The target was the Hpt domain-containing protein from Acidaminococcaceae.

Target sequence: MLSMESLKEYGVKTNEGLARCCNMEAFYFKMITASVNDANFDKLGKALEAKDLKEAFEAAHALKGVAGNLALDPLYDAICEIVEPLRAGEDRDYTEAYKKVTDARDRLIAII

Starting minibinder: SNEEQFKLGVKEMNELLKSLTKEQKKDFDEALKEVFDNPGLSKEEIIKIFKDKLKMDKKDKEEFIKKLEKKGVFQFIKKVANSLQ

A model of the two together, with the target as the first chain:
């Protein structure tokens, strides 16, 4: 169950994220719950499978914005590791980087 | 864009919340929780929840509710409540 304590244990800067949600706890928790269902997680995975690096970058970049606005640092950091090589158009094996993103999302899902 | 509309909704709500006491902000948050726990509510049902939860003078409450409605805050709350993805 989401709480300020469980979010802090996950690694969230709760004061920063809460401030971006009018300091309304219910609003912040609603936004976090919506964030783990963002369609760009699936779009990123599919684009990487298709080796469509431009589409993958766009999906990862959108996820970076969501995680950043909510101060979801572990998820944000994982996304940053994949978004920068994609921005540069690097043709590399993204399996490990994508797994870090989905692992960070899954750990967040576990506390909802 | 959706992100721009979201930021505008947050800005409008935050401005109106500035007029509330700490206790009234807690009541506002409790009203938000009830709305978010019950997706699919109409705007009128959402307004009723806020009227029931906010503990302020009747005239002040009516004025505050009118400001929220005029600034589109209830429609924003409804949109957030129905956001699944």
């Amino acid at each position: 169950m989401l709480s300020m304590e469980s979010l802090k244990e996950y690694g969230v800067k709760t004061n920063e994220g809460l401030a971006r949600c009018c300091n309304m706890e219910a609003f912040y928790f609603k936004m976090i719950t919506a964030s783990v269902n963002d369609a760009n997680f699936d779009k990123l995975g599919k684009a990487l499978e298709a080796k469509d690096l431009k589409e993958a970058f766009e999906a990862a970049h959108a996820l970076k914005g969501v995680a950043g606005n909510l101060a979801l640092d572990p998820l944000y950091d994982a996304i940053c590791e994949i978004v920068e090589p994609l921005r540069a158009g690097e043709d590399r094996d993204y399996t490990e980087a994508y797994k870090k993103v989905t692992d960070a999302r899954d750990r967040l899902i576990a506390i909802i | 864009s959706n992100e721009e509309q979201f930021k505008l909704g947050v800005k409008e709500m935050n401005e109106l919340l500035k007029s509330l006491t700490k206790e009234q902000k807690k009541d506002f948050d409790e009203a938000l929780k009830e709305v978010f726990d019950n997706p699919g509510l109409s705007k009128e049902e959402i307004i009723k929840i806020f009227k029931d939860k906010l503990k302020m003078d009747k005239k002040d409450k009516e004025e505050f509710i009118k400001k929220l409605e005029k600034k589109g805050v209830f429609q924003f709350i409804k949109k957030v409540a129905n956001s699944l993805q």

All structures and binding outcomes here were predicted by computation, with no affinity measurements behind them.

## Leu17→Phe

The starting design served as the first running best. Its Leu17, in the first helix, rested against the target's loop residues Cys22 and Met24. Phenylalanine here was predicted to impair binding severely, and the mutant could not be placed reliably on the target. The ring kept the position hydrophobic but was probably the wrong shape for the space beside the loop.

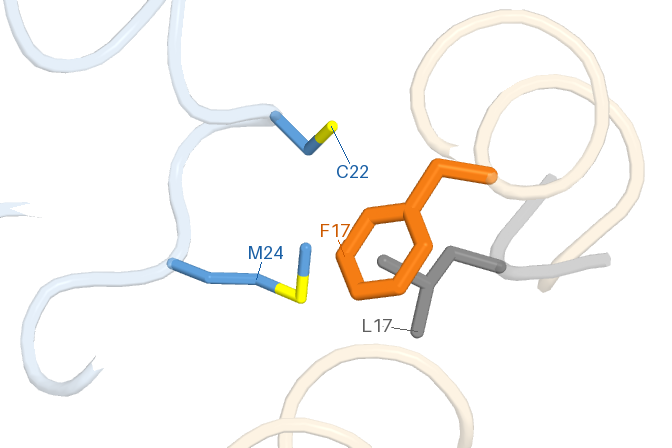
Leu17→Phe beside Cys22 and Met24, with the old side chain in gray, the new one in orange and target residues in blue. Each close-up shows one of several predicted models, with close polar atoms joined by dashes; the text follows the consensus of the predictions, so the two can differ.

## Asp29→Tyr

From the binder's second helix, Asp29 touched the target's Met24 and Glu25 and hydrogen-bonded to the backbone of Glu25 and Ala26, despite lying near Glu25's negative charge. Predicted affinity was far lower with tyrosine, and no dependable binding arrangement emerged. A large ring likely could not reproduce the way a compact carboxylate accepts backbone hydrogen bonds.

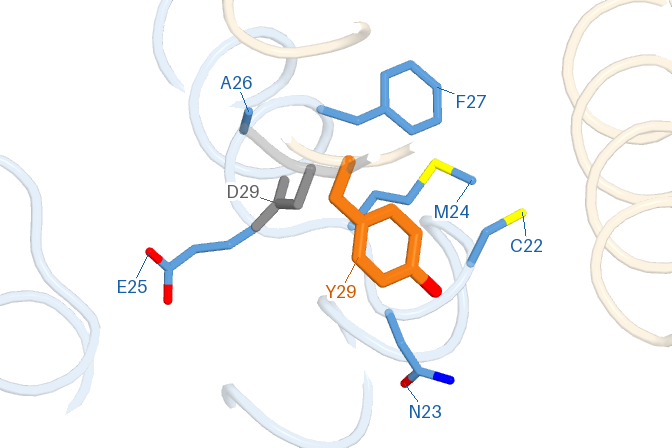
Asp29→Tyr with target residues Cys22 through Phe27.

## Phe76→Glu

Phe76, in the binder's fifth helix, lay against the target's Phe27. Glutamate was predicted to destabilize the complex greatly, and the model gave no trustworthy placement. The mutation presumably replaced a favorable meeting of aromatic rings with a charge that was costly to bury.

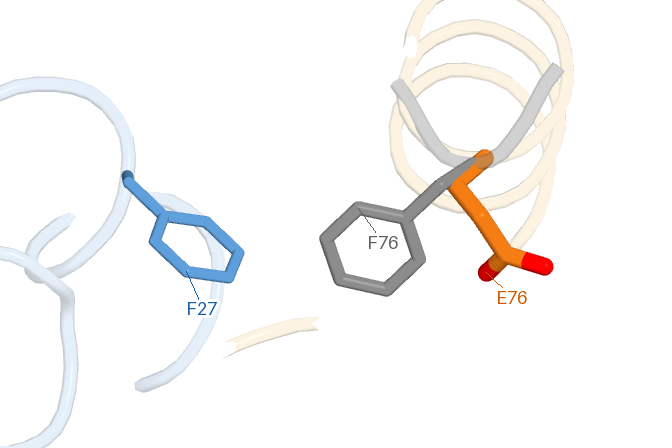
Phe76→Glu laid onto the earlier design's pose, with the target's Phe27.

## Leu84→Ile

Leu84, in the loop at the binder's C-terminus, only grazed the target's Asn37. Isoleucine was predicted to be tolerated, with essentially no change in binding, and was not kept. It brushed the target's Ala34 as well as Asn37, but such light contact probably made the branching of the side chain unimportant.

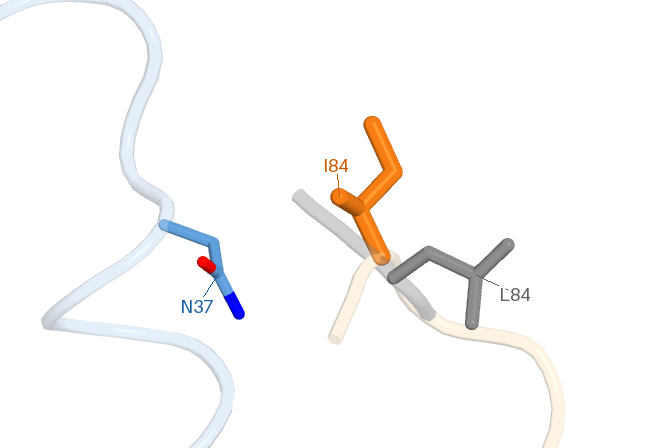
Leu84→Ile near the target's Asn37.

## Lys33→Ala

The binder's Lys33, in the second helix, made only faint contact with the target's Ala26. Predicted affinity was lower for the alanine mutant. The faint contact persisted, but the binder's Lys25 and Phe28 no longer sat against the target's Met24. Lysine may have helped position the helix, although its own contacts did not explain the loss.

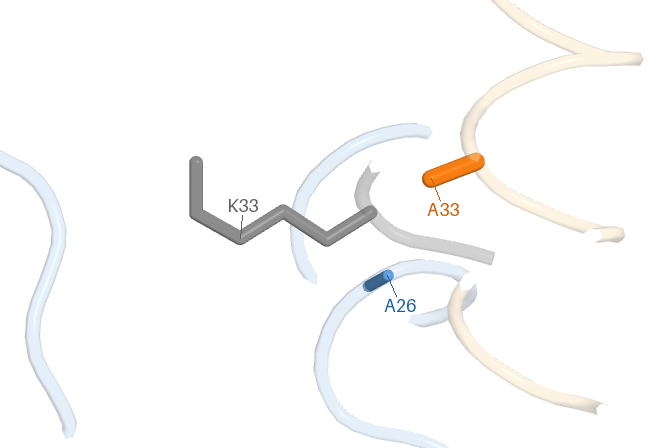
Lys33→Ala near the target's Ala26.

## Val10→Leu

Val10, in the binder's first helix, nestled against the target's Cys22 and Phe27. Leucine was predicted to impair binding. It reached the same two residues, while the binder's Lys25 lost its packing against the target's Met24. The longer side chain may have nudged the binder out of a fit that valine already filled.

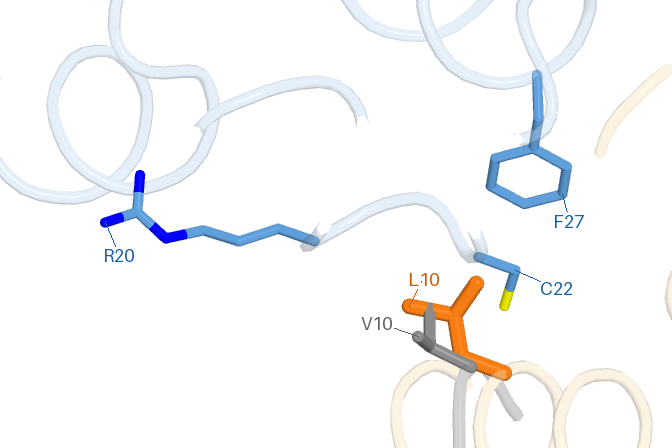
Val10→Leu with the target's Arg20, Cys22 and Phe27.

## Asp29→Thr

This mutant put threonine in place of the binder's Asp29, which touched the target's Met24 and Glu25 and bonded to the backbone of Glu25 and Ala26. The mutation was predicted to be highly damaging. Thr29 merely skimmed the target's Cys22 and Met24, the backbone bonds disappeared, and the binder shifted.

The binder's Asn14 gained a hydrogen bond to the target's Arg20 backbone, and its Leu32 and Lys33 found new packing, but Phe6, Asn14 and Leu17 each lost a contact. The carboxylate's hydrogen bonds seemed to be worth more than relief from the nearby like charge.

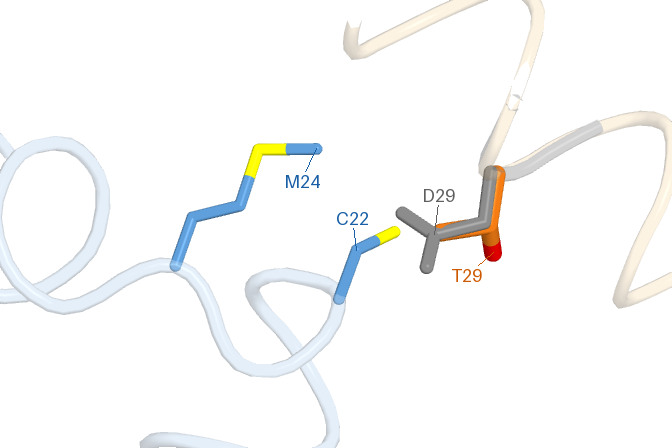
Asp29→Thr with the target's Cys22 and Met24, the old binder laid onto the new pose.

## Phe28→Ala

Phe28, in the binder's second helix, leaned on the target's Met24. With alanine, predicted affinity was much lower. The remaining methyl group hardly reached Met24. Removing the ring likely uncovered part of the methionine and may also have left a cavity between the binder's own helices.

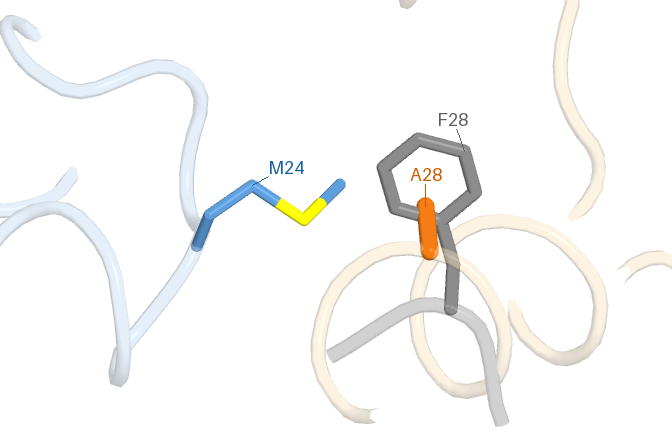
Phe28→Ala beside the target's Met24.

## Phe36→Asn

Farther along the binder's second helix, Phe36 covered the target's Ala26, Phe27 and Lys30. Asparagine was predicted to destabilize the complex severely, leaving the binder's position uncertain. A small polar amide was probably a poor substitute for a ring that could span a methyl group, another ring and the hydrocarbon stem of a lysine.

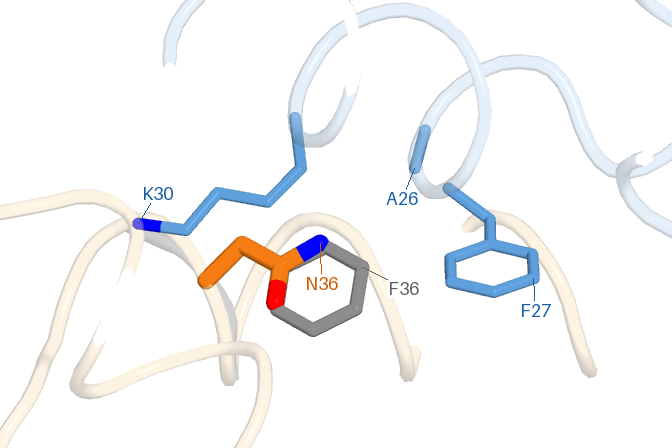
Phe36→Asn laid onto the earlier design's pose, with the target's Ala26, Phe27 and Lys30.

## Asn14→Tyr

The binder's Asn14 sat in the first helix against the target's Cys22. Tyrosine was predicted to impair binding sharply, and the model found no convincing way to dock the mutant. With the binder's Val10, Met13 and Leu17 also gathered around Cys22, there may have been no room for a large ring.

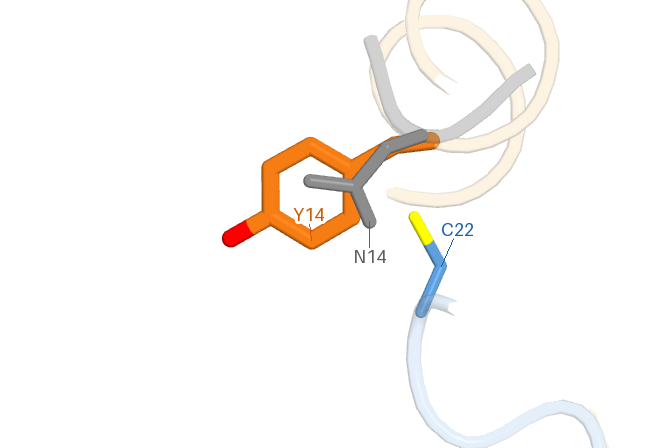
Asn14→Tyr beside the target's Cys22.

## Leu32→Asp

Leu32, in the binder's second helix, pressed against the target's Met24. Predicted affinity fell steeply with aspartate, and no reliable complex was obtained. A short, charged side chain likely gave up the hydrophobic contact with methionine while shedding water at a high cost.

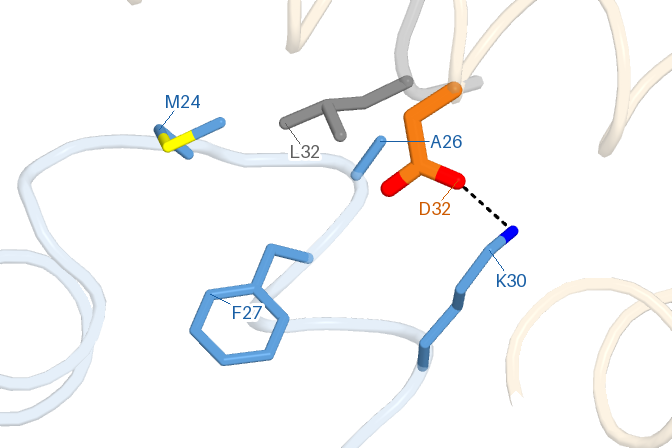
Leu32→Asp with the target's Met24, Ala26, Phe27 and Lys30.

## Gln85→Leu

Gln85, the binder's last residue, just reached the target's Asn37. Leucine was predicted to be advantageous, and this mutant became the running best. Leu85 made no persistent contact with the target, so the interface did not account for the gain. An effect on the binder's own C-terminal structure was one possibility.

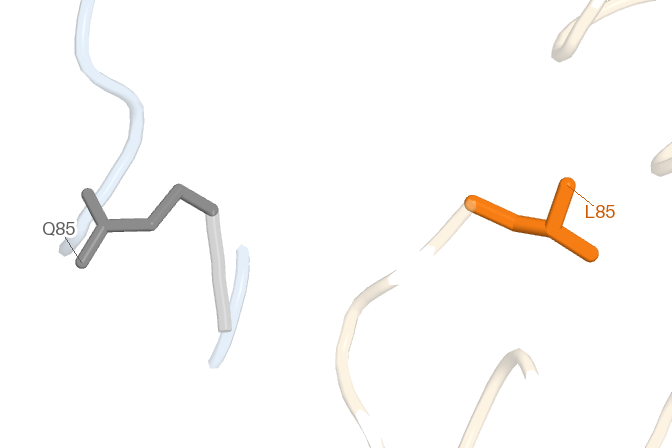
Gln85→Leu, the old binder laid onto the new pose, with no target residue close enough to be drawn.

## Lys25→Asn

In the running best, which now carried Leu85, the binder's Lys25 in the second helix only brushed the target's Met24. Asparagine was predicted to be very damaging. The binder adopted a different orientation, in which Asn25 hydrogen-bonded to the target's Lys30. That bond apparently did not make up for leaving the earlier arrangement, though it was unclear why so light a contact mattered so much.

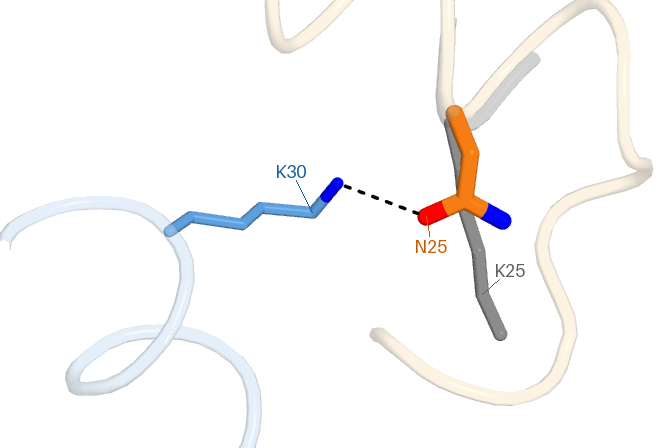
Lys25→Asn with the target's Lys30, the old binder laid onto the new pose.

## Asp29→Glu

The binder's Asp29 still touched the target's Met24 and Glu25 and bonded to the backbone of Glu25 and Ala26. Lengthening it to glutamate was predicted to impair binding, though not drastically. Glu29 kept both backbone bonds and the Met24 contact, and it no longer lay close to Glu25's charge. However, it stopped packing against Glu25, and the binder's Leu32 came away from Met24.

Taken with the heavier losses for tyrosine and threonine, this suggested that the site needed a carboxylate and that aspartate's shorter reach suited the surrounding packing best.

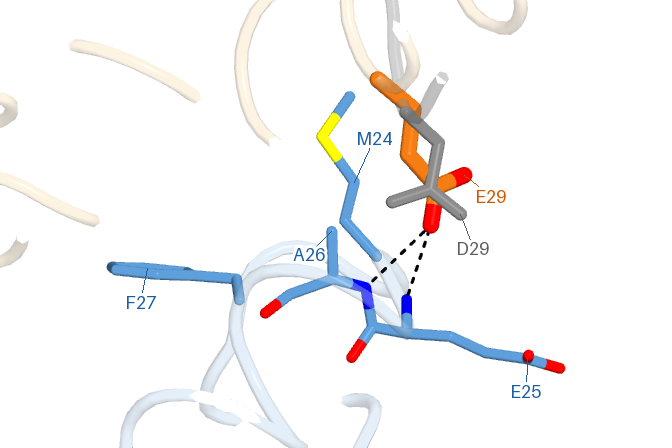
Asp29→Glu with the target's Met24, Glu25, Ala26 and Phe27.

## Val80→Ile

Val80, in the binder's fifth helix, rested on the target's Phe27. Isoleucine was predicted to improve binding, and the mutation joined Leu85 in the running best. Ile80 kept the Phe27 contact and also reached the target's Met31. Its extra carbon probably filled spare hydrophobic space while preserving valine's branched shape near the backbone.

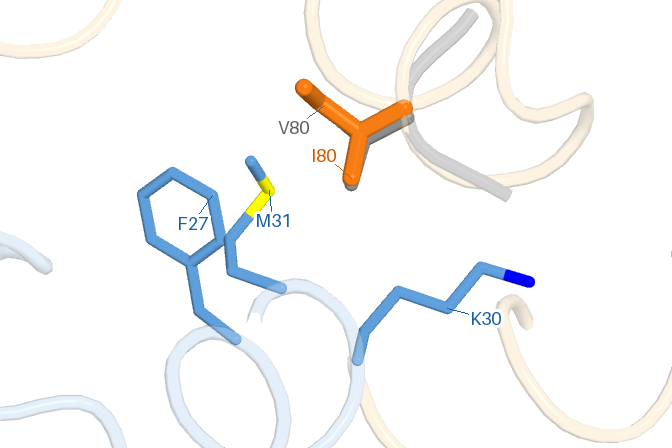
Val80→Ile with the target's Phe27, Lys30 and Met31.

## Leu17→Glu

In the running best, with Ile80 and Leu85, the binder's Leu17 lay against the target's Met24. Predicted affinity was far lower for the glutamate mutant. Glu17 touched the target's Asn23 and Met24, and the binder's Met13 and Leu85 picked up contacts with Met24 and Met31, respectively. Meanwhile, the binder's Val10 lost Cys22, Met13 lost Phe27, and Asp29 lost Met24.

A charge beside the methionine likely unsettled the hydrophobic packing. Since phenylalanine had also fared badly, the position appeared to need both leucine's nonpolar character and its shape.

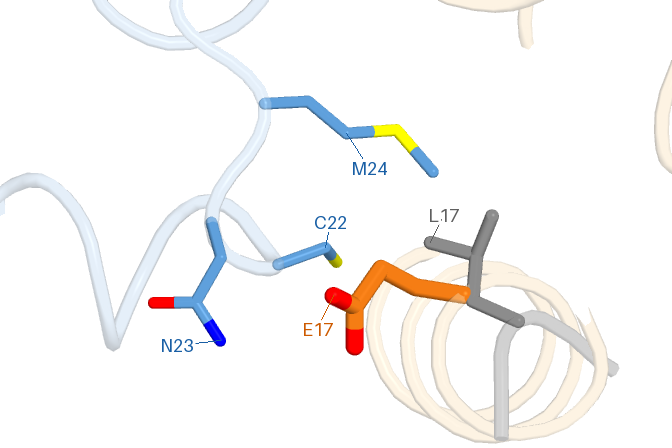
Leu17→Glu with the target's Cys22, Asn23 and Met24.

## Ala81→Arg

Ala81, in the binder's fifth helix, hydrogen-bonded through its backbone to the target's Lys30. Arginine was predicted to destabilize the complex greatly. The backbone bond survived, and the binder's Leu85 even gained packing against the target's Met31, Ala34 and Ser35, so the contacts offered no clear explanation. A bulky positive side chain near Lys30 may have been unfavorable.

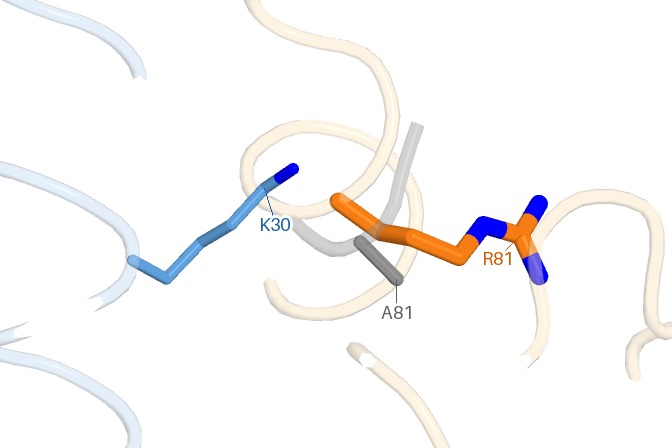
Ala81→Arg near the target's Lys30.

## The final design

The best design overall carried Val80→Ile and Gln85→Leu. Its predicted affinity was higher than that of the starting design, and its interface was modelled with confidence.

Final minibinder: SNEEQFKLGVKEMNELLKSLTKEQKKDFDEALKEVFDNPGLSKEEIIKIFKDKLKMDKKDKEEFIKKLEKKGVFQFIKKIANSLL

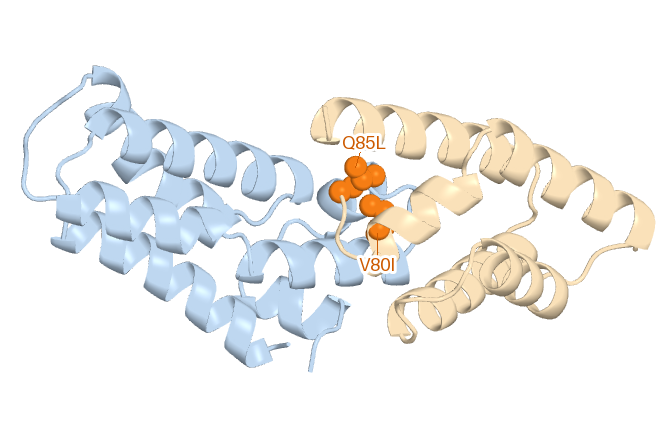
The whole final complex, with the target in pale blue, the binder in pale orange and the side chains that differ from the start as orange spheres.

## What the target wants

The predictions favored close hydrophobic packing around the target's Cys22, Met24, Phe27 and Met31. On the binder, this meant leucines at 17 and 32 against Met24, phenylalanines at 36 and 76 against Phe27, and isoleucine at 80 to bridge Phe27 and Met31. Around Cys22, the compact Val10 and Asn14 did better than the larger residues tried. The binder's Phe6 and Met13 also contributed packing but were never varied.

The main polar anchor was the binder's Asp29, whose short carboxylate bonded to the target's backbone at Glu25 and Ala26 and was preferred despite the neighboring negative charge. The binder's small Ala81 added a backbone bond to the target's Lys30. The predictions also favored keeping the binder's Lys25, Phe28 and Lys33 and placing leucine at 85, although none was a firm contact in the final model.

The changes to avoid in the binder were charged or polar residues at 17, 32, 36 and 76, large rings at 14, 17 and 29, and arginine at 81. New contacts alone were a poor guide, since several mutants gained them while predicted affinity dropped.